Interviewer: The target is a DUF4402 domain-containing protein from Myxococcota, or possibly one domain of it: MGLDASIGKSLTLGFAGFNAASSANIPPQMTVGVDTGTLLITGQVDQGASANKGMRLRVGMVGYSDGVVVLDDENIEITYDTDLDPTTQPYLVLSLKNIPTGTLEGTLVGTYHMTGDIVGDATVNLTFAGTLQADGAGVSRVPGSTTVTGTAVSGEGTYDVNLTL

The starting design is a 91-residue helical minibinder: MLTKEEMEEIMVEYFMLFTYKFKKEYLKNKTEEKKEEYRAVNKFAEQALQKFRENPEDAFEIFEKFMEAMEEFKKEGFPNFDFEEALKRLQ

A model of the two together, with the target as the first chain:
Amino acid sequence: MGLDASIGKSLTLGFAGFNAASSANIPPQMTVGVDTGTLLITGQVDQGASANKGMRLRVGMVGYSDGVVVLDDENIEITYDTDLDPTTQPYLVLSLKNIPTGTLEGTLVGTYHMTGDIVGDATVNLTFAGTLQADGAGVSRVPGSTTVTGTAVSGEGTYDVNLTL
Amino acid sequence: MLTKEEMEEIMVEYFMLFTYKFKKEYLKNKTEEKKEEYRAVNKFAEQALQKFRENPEDAFEIFEKFMEAMEEFKKEGFPNFDFEEALKRLQ
């Protein structure tokens, strides 16, 4: 799936925003696609003393492309955009338990607009499960611990997603 | 007087403005020149924001250098403005 790398980036930016937050609203987190475009994570995180905290984040993409990928032995390039209105952007929800060495669970549900070699909408419904580690004063995912399962649906069909990040 | 949060918001607004603007230009004419312009702007904005966030004790100085670079870019534009040199000045 052309979105595989962006899923990992979205999670990483979500944690960066969580670690940087001084209020419920995270400072916006941004990175660039391998080839073009921008990935933006915005939203809110739980505040306070609890070791259990949630994130409620939105995934914004503007002209985002990770370049040419190989799909079914063909080289394809897809450019992704999301709605500009955060309330209709893909919704990334994470639940962190026993910070900083516990677990994460979450979902990513929403629609990405494709242009380029494939045109149309891709709607994802993904579930995450993984483990946490301390990362300085903050928290991050243990590399290789996060499973991503679910589906991506488009005019090209239904694709089962099964990644480990 | 700007707070650190306000400075950060201004930097993000510039990044989003550039991304949106260059997305429109790139999609109209997908040349390597337009792609390189887009990458240069995005690299500058991303690294400037990263440096700002990682160095809170120097945040005002980094912001002022970012704003100076933006004023020079406003005057010079592409292809004349050297984003790599501007990045070095943030170091």

Which part of the target are we looking at?

Designer: A surface of strands and loops. The target's strands contribute Gln29 through Val32, Thr38, Leu40, Val62 and Asp81, and its loops add Ser23, Asn25, Pro27, Pro28, Asp35 through Gly37, Gly63 and Leu84. All structures and outcomes here are computed, with no experiment behind them. The starting design has no reliably predicted position on the target.

Interviewer: The first step mutates the binder's phenylalanine 15 to arginine and methionine 16 to isoleucine in helix 1, and arginine 53 to alanine in helix 2. Is predicted binding better, or not?

Designer: Not. It's worse. An aromatic ring becomes a charge, a flexible side chain becomes branched, and a long one is trimmed. Neither version docks convincingly, so contacts can't explain the decline. The starting design remains the parent sequence, the best so far.

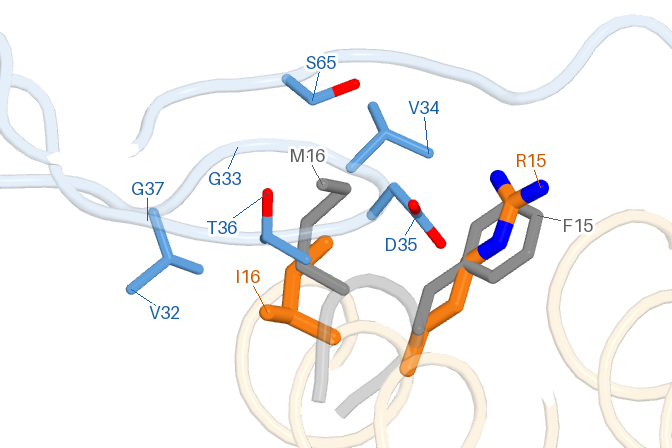
Methionine 16 to isoleucine and phenylalanine 15 to arginine near target Val32 through Gly37, with the old binder overlaid on the new pose, old side chains gray, new ones orange and target residues blue. The close-ups each come from a single predicted structure, whose polar contacts are dashed; a bond that most other predictions lack is treated as absent in the text.

Interviewer: Take phenylalanine 15 to methionine and lysine 23 to valine, both in helix 1. Is this variant predicted to bind more strongly?

Designer: No, it appears to bind more weakly. It gives up a ring and a positive charge, but with the placement still uncertain, I can't blame either. Both are dropped.

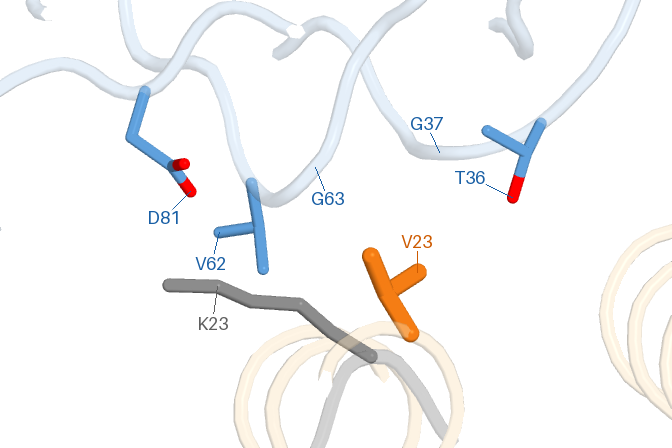
Lysine 23 to valine, with target Thr36, Gly37, Val62, Gly63 and Asp81.

Interviewer: Can threonine 19 to valine and lysine 23 to arginine in helix 1, with arginine 39 to asparagine in helix 2, be regarded as beneficial?

Designer: No, they are predicted to be inconsequential. None of the new side chains holds a consistent contact with the target, and the parent sequence stays.

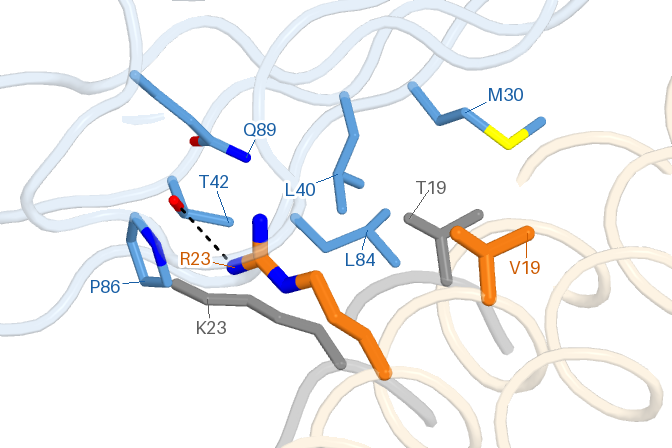
Lysine 23 to arginine and threonine 19 to valine, with the old binder overlaid on the new pose and target Met30, Leu40 and Leu84 among the residues drawn.

Interviewer: Evaluate phenylalanine 15 to histidine with lysine 23 to leucine: better binder, worse binder, or equivalent?

Designer: Worse binder, by prediction, again without a trustworthy pose, so we discard it. Every variant replacing the binder's Phe15 has declined, which may mean its hydrophobic ring matters, though it never changes alone.

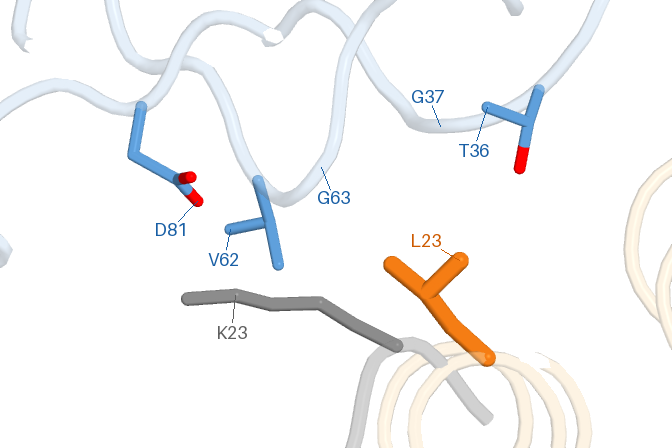
Lysine 23 to leucine, with target Thr36, Gly37, Val62, Gly63 and Asp81.

Interviewer: Is modelled binding better after glutamate 8 to valine and methionine 16 to tyrosine, both in helix 1?

Designer: No, it's worse. Helix 1 loses a charge and gains a bulky ring, but no dependable interface emerges to show why that hurts. Neither mutation is kept.

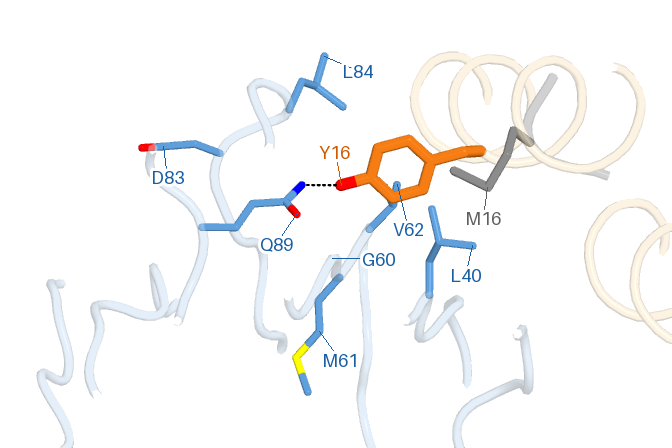
Methionine 16 to tyrosine, with target Leu40, Val62 and Leu84 among the residues drawn.

Interviewer: Now glutamate 8 to aspartate and lysine 24 to aspartate in helix 1, with tyrosine 38 to phenylalanine in helix 2. Is stronger binding predicted?

Designer: Yes, it appears to bind far more strongly, and this becomes the parent sequence. The binder now settles into a defined position, with its Phe38 against the target's Thr36 and Gly37. Glycine leaves backbone exposed for a ring to lie on, and removing the tyrosine hydroxyl may avoid burying a polar group. Neither new aspartate makes a lasting contact, but with all three changing together, I can't credit the phenylalanine alone.

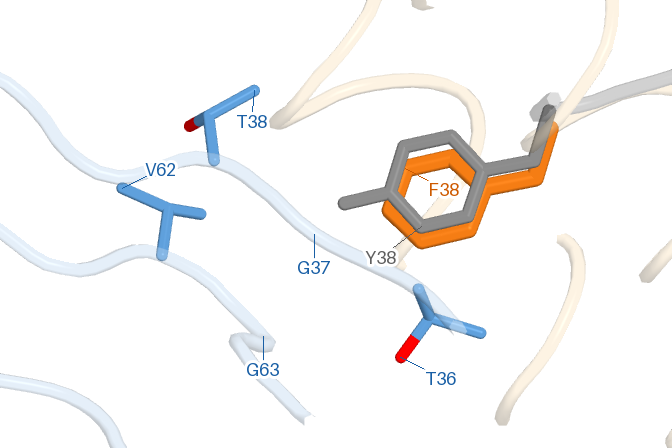
Tyrosine 38 to phenylalanine, with target Thr36, Gly37, Thr38, Val62 and Gly63.

Interviewer: Would tyrosine 20 to arginine in helix 1, with asparagine 42 to serine in helix 2, be beneficial for engaging the target?

Designer: Yes, the pair is predicted to be beneficial, and both carry forward. The binder's Tyr20 lies against target Val62 and Leu84, whereas arginine keeps only Leu84. Serine, like asparagine, just grazes target Val32 and Thr38, and also brushes Gly37.

Elsewhere, the binder's Glu5 gains a hydrogen bond and packing with target Asn25, and its Asp8 meets target Pro28. Its Val12 and Phe15 leave target Met30, and Phe15 also leaves target Thr38. The gain may come from this reseating of helix 1.

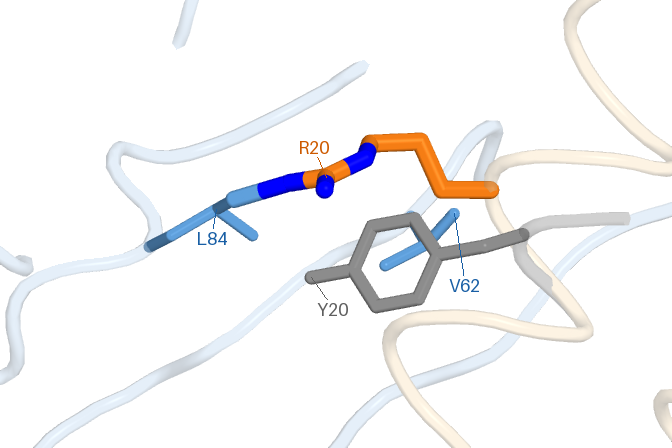
Tyrosine 20 to arginine, with target Val62 and Leu84.

Interviewer: How do you rate alanine 69 to serine with glutamate 71 to aspartate, in helix 3: better, worse, or equivalent?

Designer: Equivalent, in the prediction. Neither position engages the target before or after, so these modest changes presumably have little to act on. The parent sequence is unchanged.

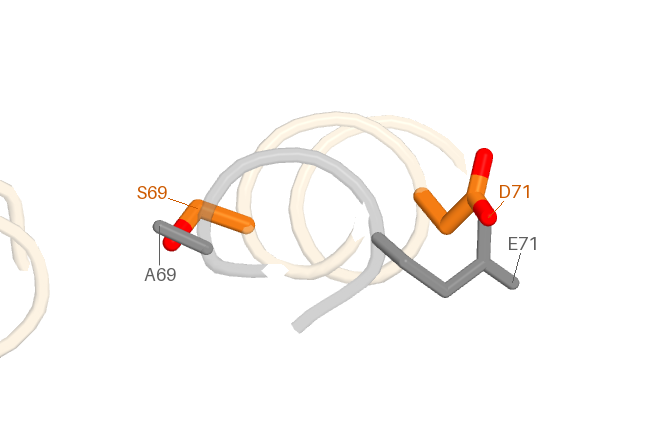
Alanine 69 to serine and glutamate 71 to aspartate, with no target residue near enough to draw.

Interviewer: Is predicted binding better after aspartate 8 to glutamate and threonine 19 to alanine in helix 1, plus alanine 45 to glycine in helix 2?

Designer: It's worse, so they are set aside. The longer glutamate reaches target Pro27 as well as Pro28. Position 19 stops grazing target Thr38 but still brushes Val62. The binder's Ala45 rests on target Met30, which glycine hardly reaches, and glycine may also loosen the helix.

The binder's Phe15 and Arg20 recover their earlier packing, while its Glu5 loses packing on target Asn25 and its Arg53 leaves target Gln29. That partly undoes the earlier reseating, which might contribute.

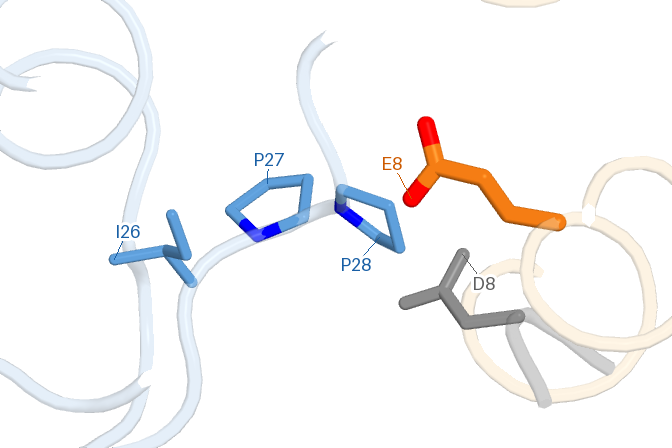
Aspartate 8 to glutamate, with target Ile26, Pro27 and Pro28.

Interviewer: Is the variant with lysine 51 to isoleucine and arginine 53 to glutamine, both in helix 2, expected to bind more strongly?

Designer: Yes, it appears to, and it becomes the parent sequence. Position 51 makes no steady contact either way. Glutamine gives up arginine's packing on target Gln29 but keeps Pro27 and the hydrogen bond to the Pro28 backbone, so a shorter, neutral donor seems sufficient.

The binder's Leu49 moves from target Met30 to Pro28, its Ala45 also leaves Met30, and its Arg20 regains target Val62. The fit may be better overall, but I can't separate the two mutations.

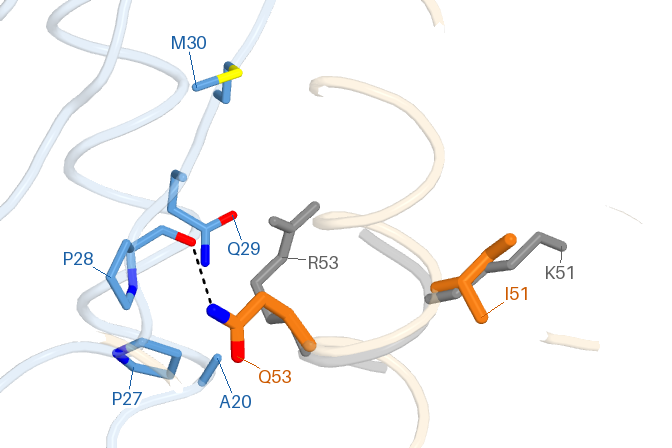
Arginine 53 to glutamine and lysine 51 to isoleucine, with target Ala20 and Pro27 through Met30.

Interviewer: Can glutamate 5 to leucine in helix 1, with arginine 39 to asparagine, be considered beneficial?

Designer: No, the predicted effect is inconsequential, and neither is kept. Leucine still lies against target Asn25 but can't make glutamate's hydrogen bonds to Ser23 and Asn25. Asparagine loses arginine's salt bridge to target Asp35, keeps the bond to its backbone and adds packing on Thr36. The lost interactions may be worth little near solvent, or the new packing may compensate.

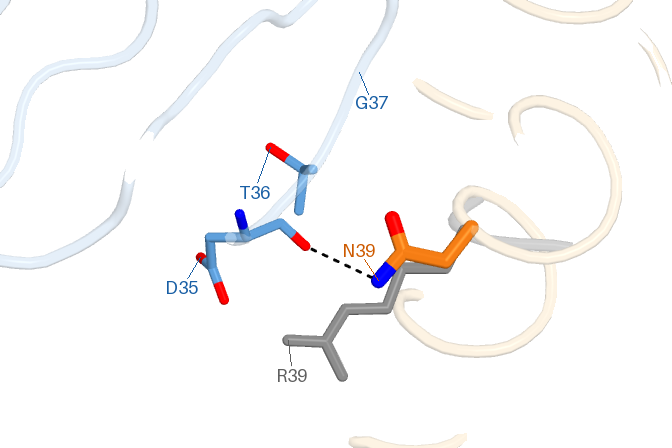
Arginine 39 to asparagine, with target Asp35, Thr36 and Gly37.

Interviewer: Evaluate methionine 16 to phenylalanine and lysine 23 to tyrosine, with lysine 35 to glutamate in helix 2.

Designer: A far worse binder, as modelled, so the parent sequence stands. Phenylalanine extends methionine's contact with target Val62 to Leu40, Gly60 and Met61. Tyrosine also touches more of the target, but forfeits lysine's salt bridge to Asp81. Glutamate 35 turns a salt bridge with target Asp35 into a meeting of like charges, and the binder's Arg20 loses target Leu84. I infer that extra packing can't pay for poorer charge matching, though crowding by the rings is also possible.

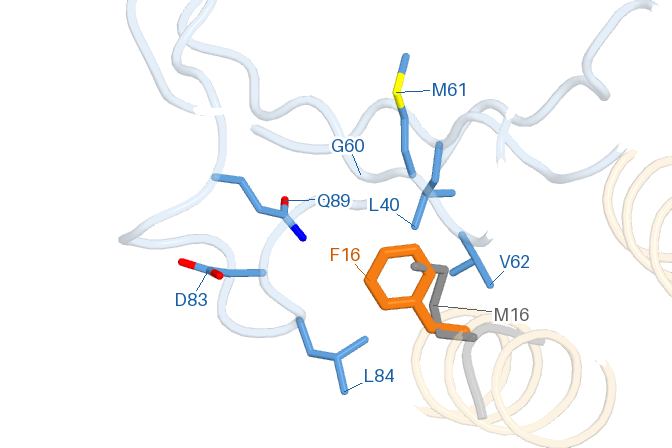
Methionine 16 to phenylalanine, with target Leu40, Gly60, Met61 and Val62 among the residues drawn.

Interviewer: In helix 2, is computed binding better after lysine 35 to glycine, glutamate 46 to leucine and glutamine 53 to methionine?

Designer: No, it's far worse, and all are discarded. Glycine loses lysine's hold on target Asp35 and Thr36. The binder's Glu46 hydrogen-bonds to target Thr31 and the Val32 backbone, whereas leucine only leans on Met30. Methionine touches target Pro28 and Met30 but loses glutamine's backbone bond. The binder's Arg39 loses its backbone bond too. Exposed backbone needs polar partners, so stripping several at once plausibly explains the drop.

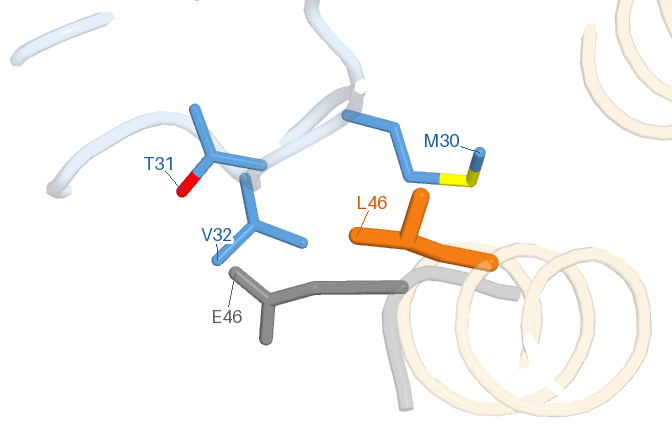
Glutamate 46 to leucine, with target Met30, Thr31 and Val32.

Interviewer: Take aspartate 8 to asparagine and methionine 16 to glutamate, with lysine 43 to glutamate in helix 2. Is binding predicted to strengthen?

Designer: No, it appears much weaker, and we keep the parent sequence. Asparagine adds target Pro27 to the Pro28 contact, and position 43 only skims target Val32 either way. Position 16 trades methionine on target Val62 for a carboxylate against Leu40, which is probably costly on a hydrophobic patch. The binder's Arg20 also loses target Val62, and its Glu46 loses the bond to the target's Val32 backbone.

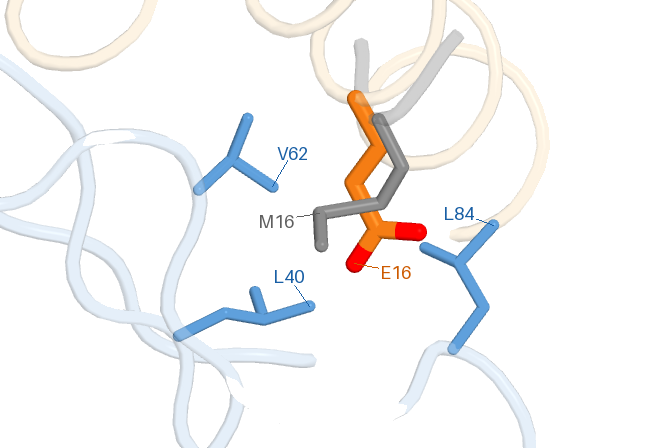
Methionine 16 to glutamate, with target Leu40, Val62 and Leu84.

Interviewer: Can lysine 23 to arginine with lysine 35 to threonine be regarded as beneficial?

Designer: No, it is predicted to make little difference, so neither carries forward. Arginine preserves the packing on target Val62 and Gly63 and the salt bridge to Asp81. Threonine lets go of target Asp35 and Thr36, while the binder's Tyr26 picks up Thr36. The Lys35 salt bridge therefore looks dispensable here, suggesting that its loss alone doesn't explain the earlier large drops.

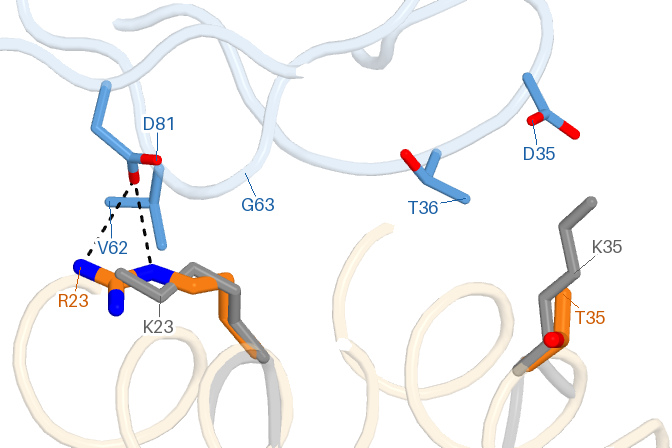
Lysine 23 to arginine and lysine 35 to threonine, with target Asp35, Thr36, Val62, Gly63 and Asp81.

Interviewer: Which design is best overall?

Designer: The one carrying Asp8, Arg20, Asp24, Phe38, Ser42, Ile51 and Gln53. It has a confidently modelled interface and is predicted to bind far better than the start: MLTKEEMDEIMVEYFMLFTRKFKDEYLKNKTEEKKEEFRAVSKFAEQALQIFQENPEDAFEIFEKFMEAMEEFKKEGFPNFDFEEALKRLQ

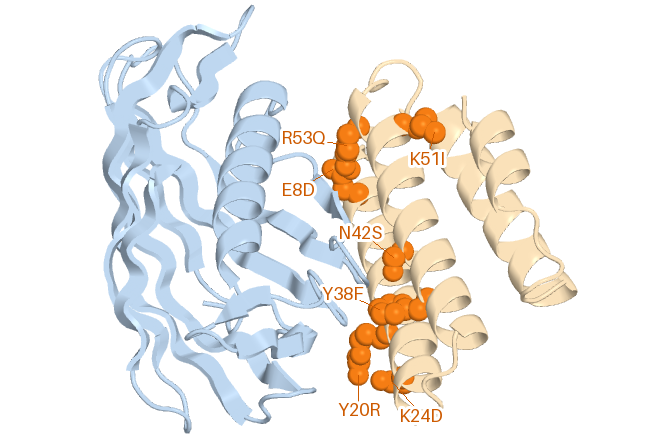
The final complex, with the target pale blue, the binder pale orange and side chains that differ from the start as orange spheres.

Interviewer: What does this target want from a binder?

Designer: The predictions favor hydrophobic packing bordered by polar partners, bearing in mind that no mutation is tested alone. On helix 1, the binder's Val12 covers target Pro28 and Leu40, Met16 covers Val62, and Arg20 lies across Val62 and Leu84. Position 23 suits lysine or arginine, pairing with target Asp81. The binder's Glu5 and Asp8 meet target Asn25 and Pro28, though Glu5 seems replaceable.

On helix 2, they favor phenylalanine at 38 over target Thr36, Gly37 and Gly63, and leucine at 49 against target Pro28. They also favor hydrogen-bonding side chains: glutamate at 46 for target Thr31 and Val32, glutamine at 53 for the target's Pro28 backbone, and arginine or asparagine at 39 for its Asp35 backbone.

They disfavor combinations that put an acid opposite target Asp35, place a charge or bulky ring at binder position 16, or swap those hydrogen-bonding side chains for hydrophobic ones. Touching more of the target is not enough when the chemistry is mismatched.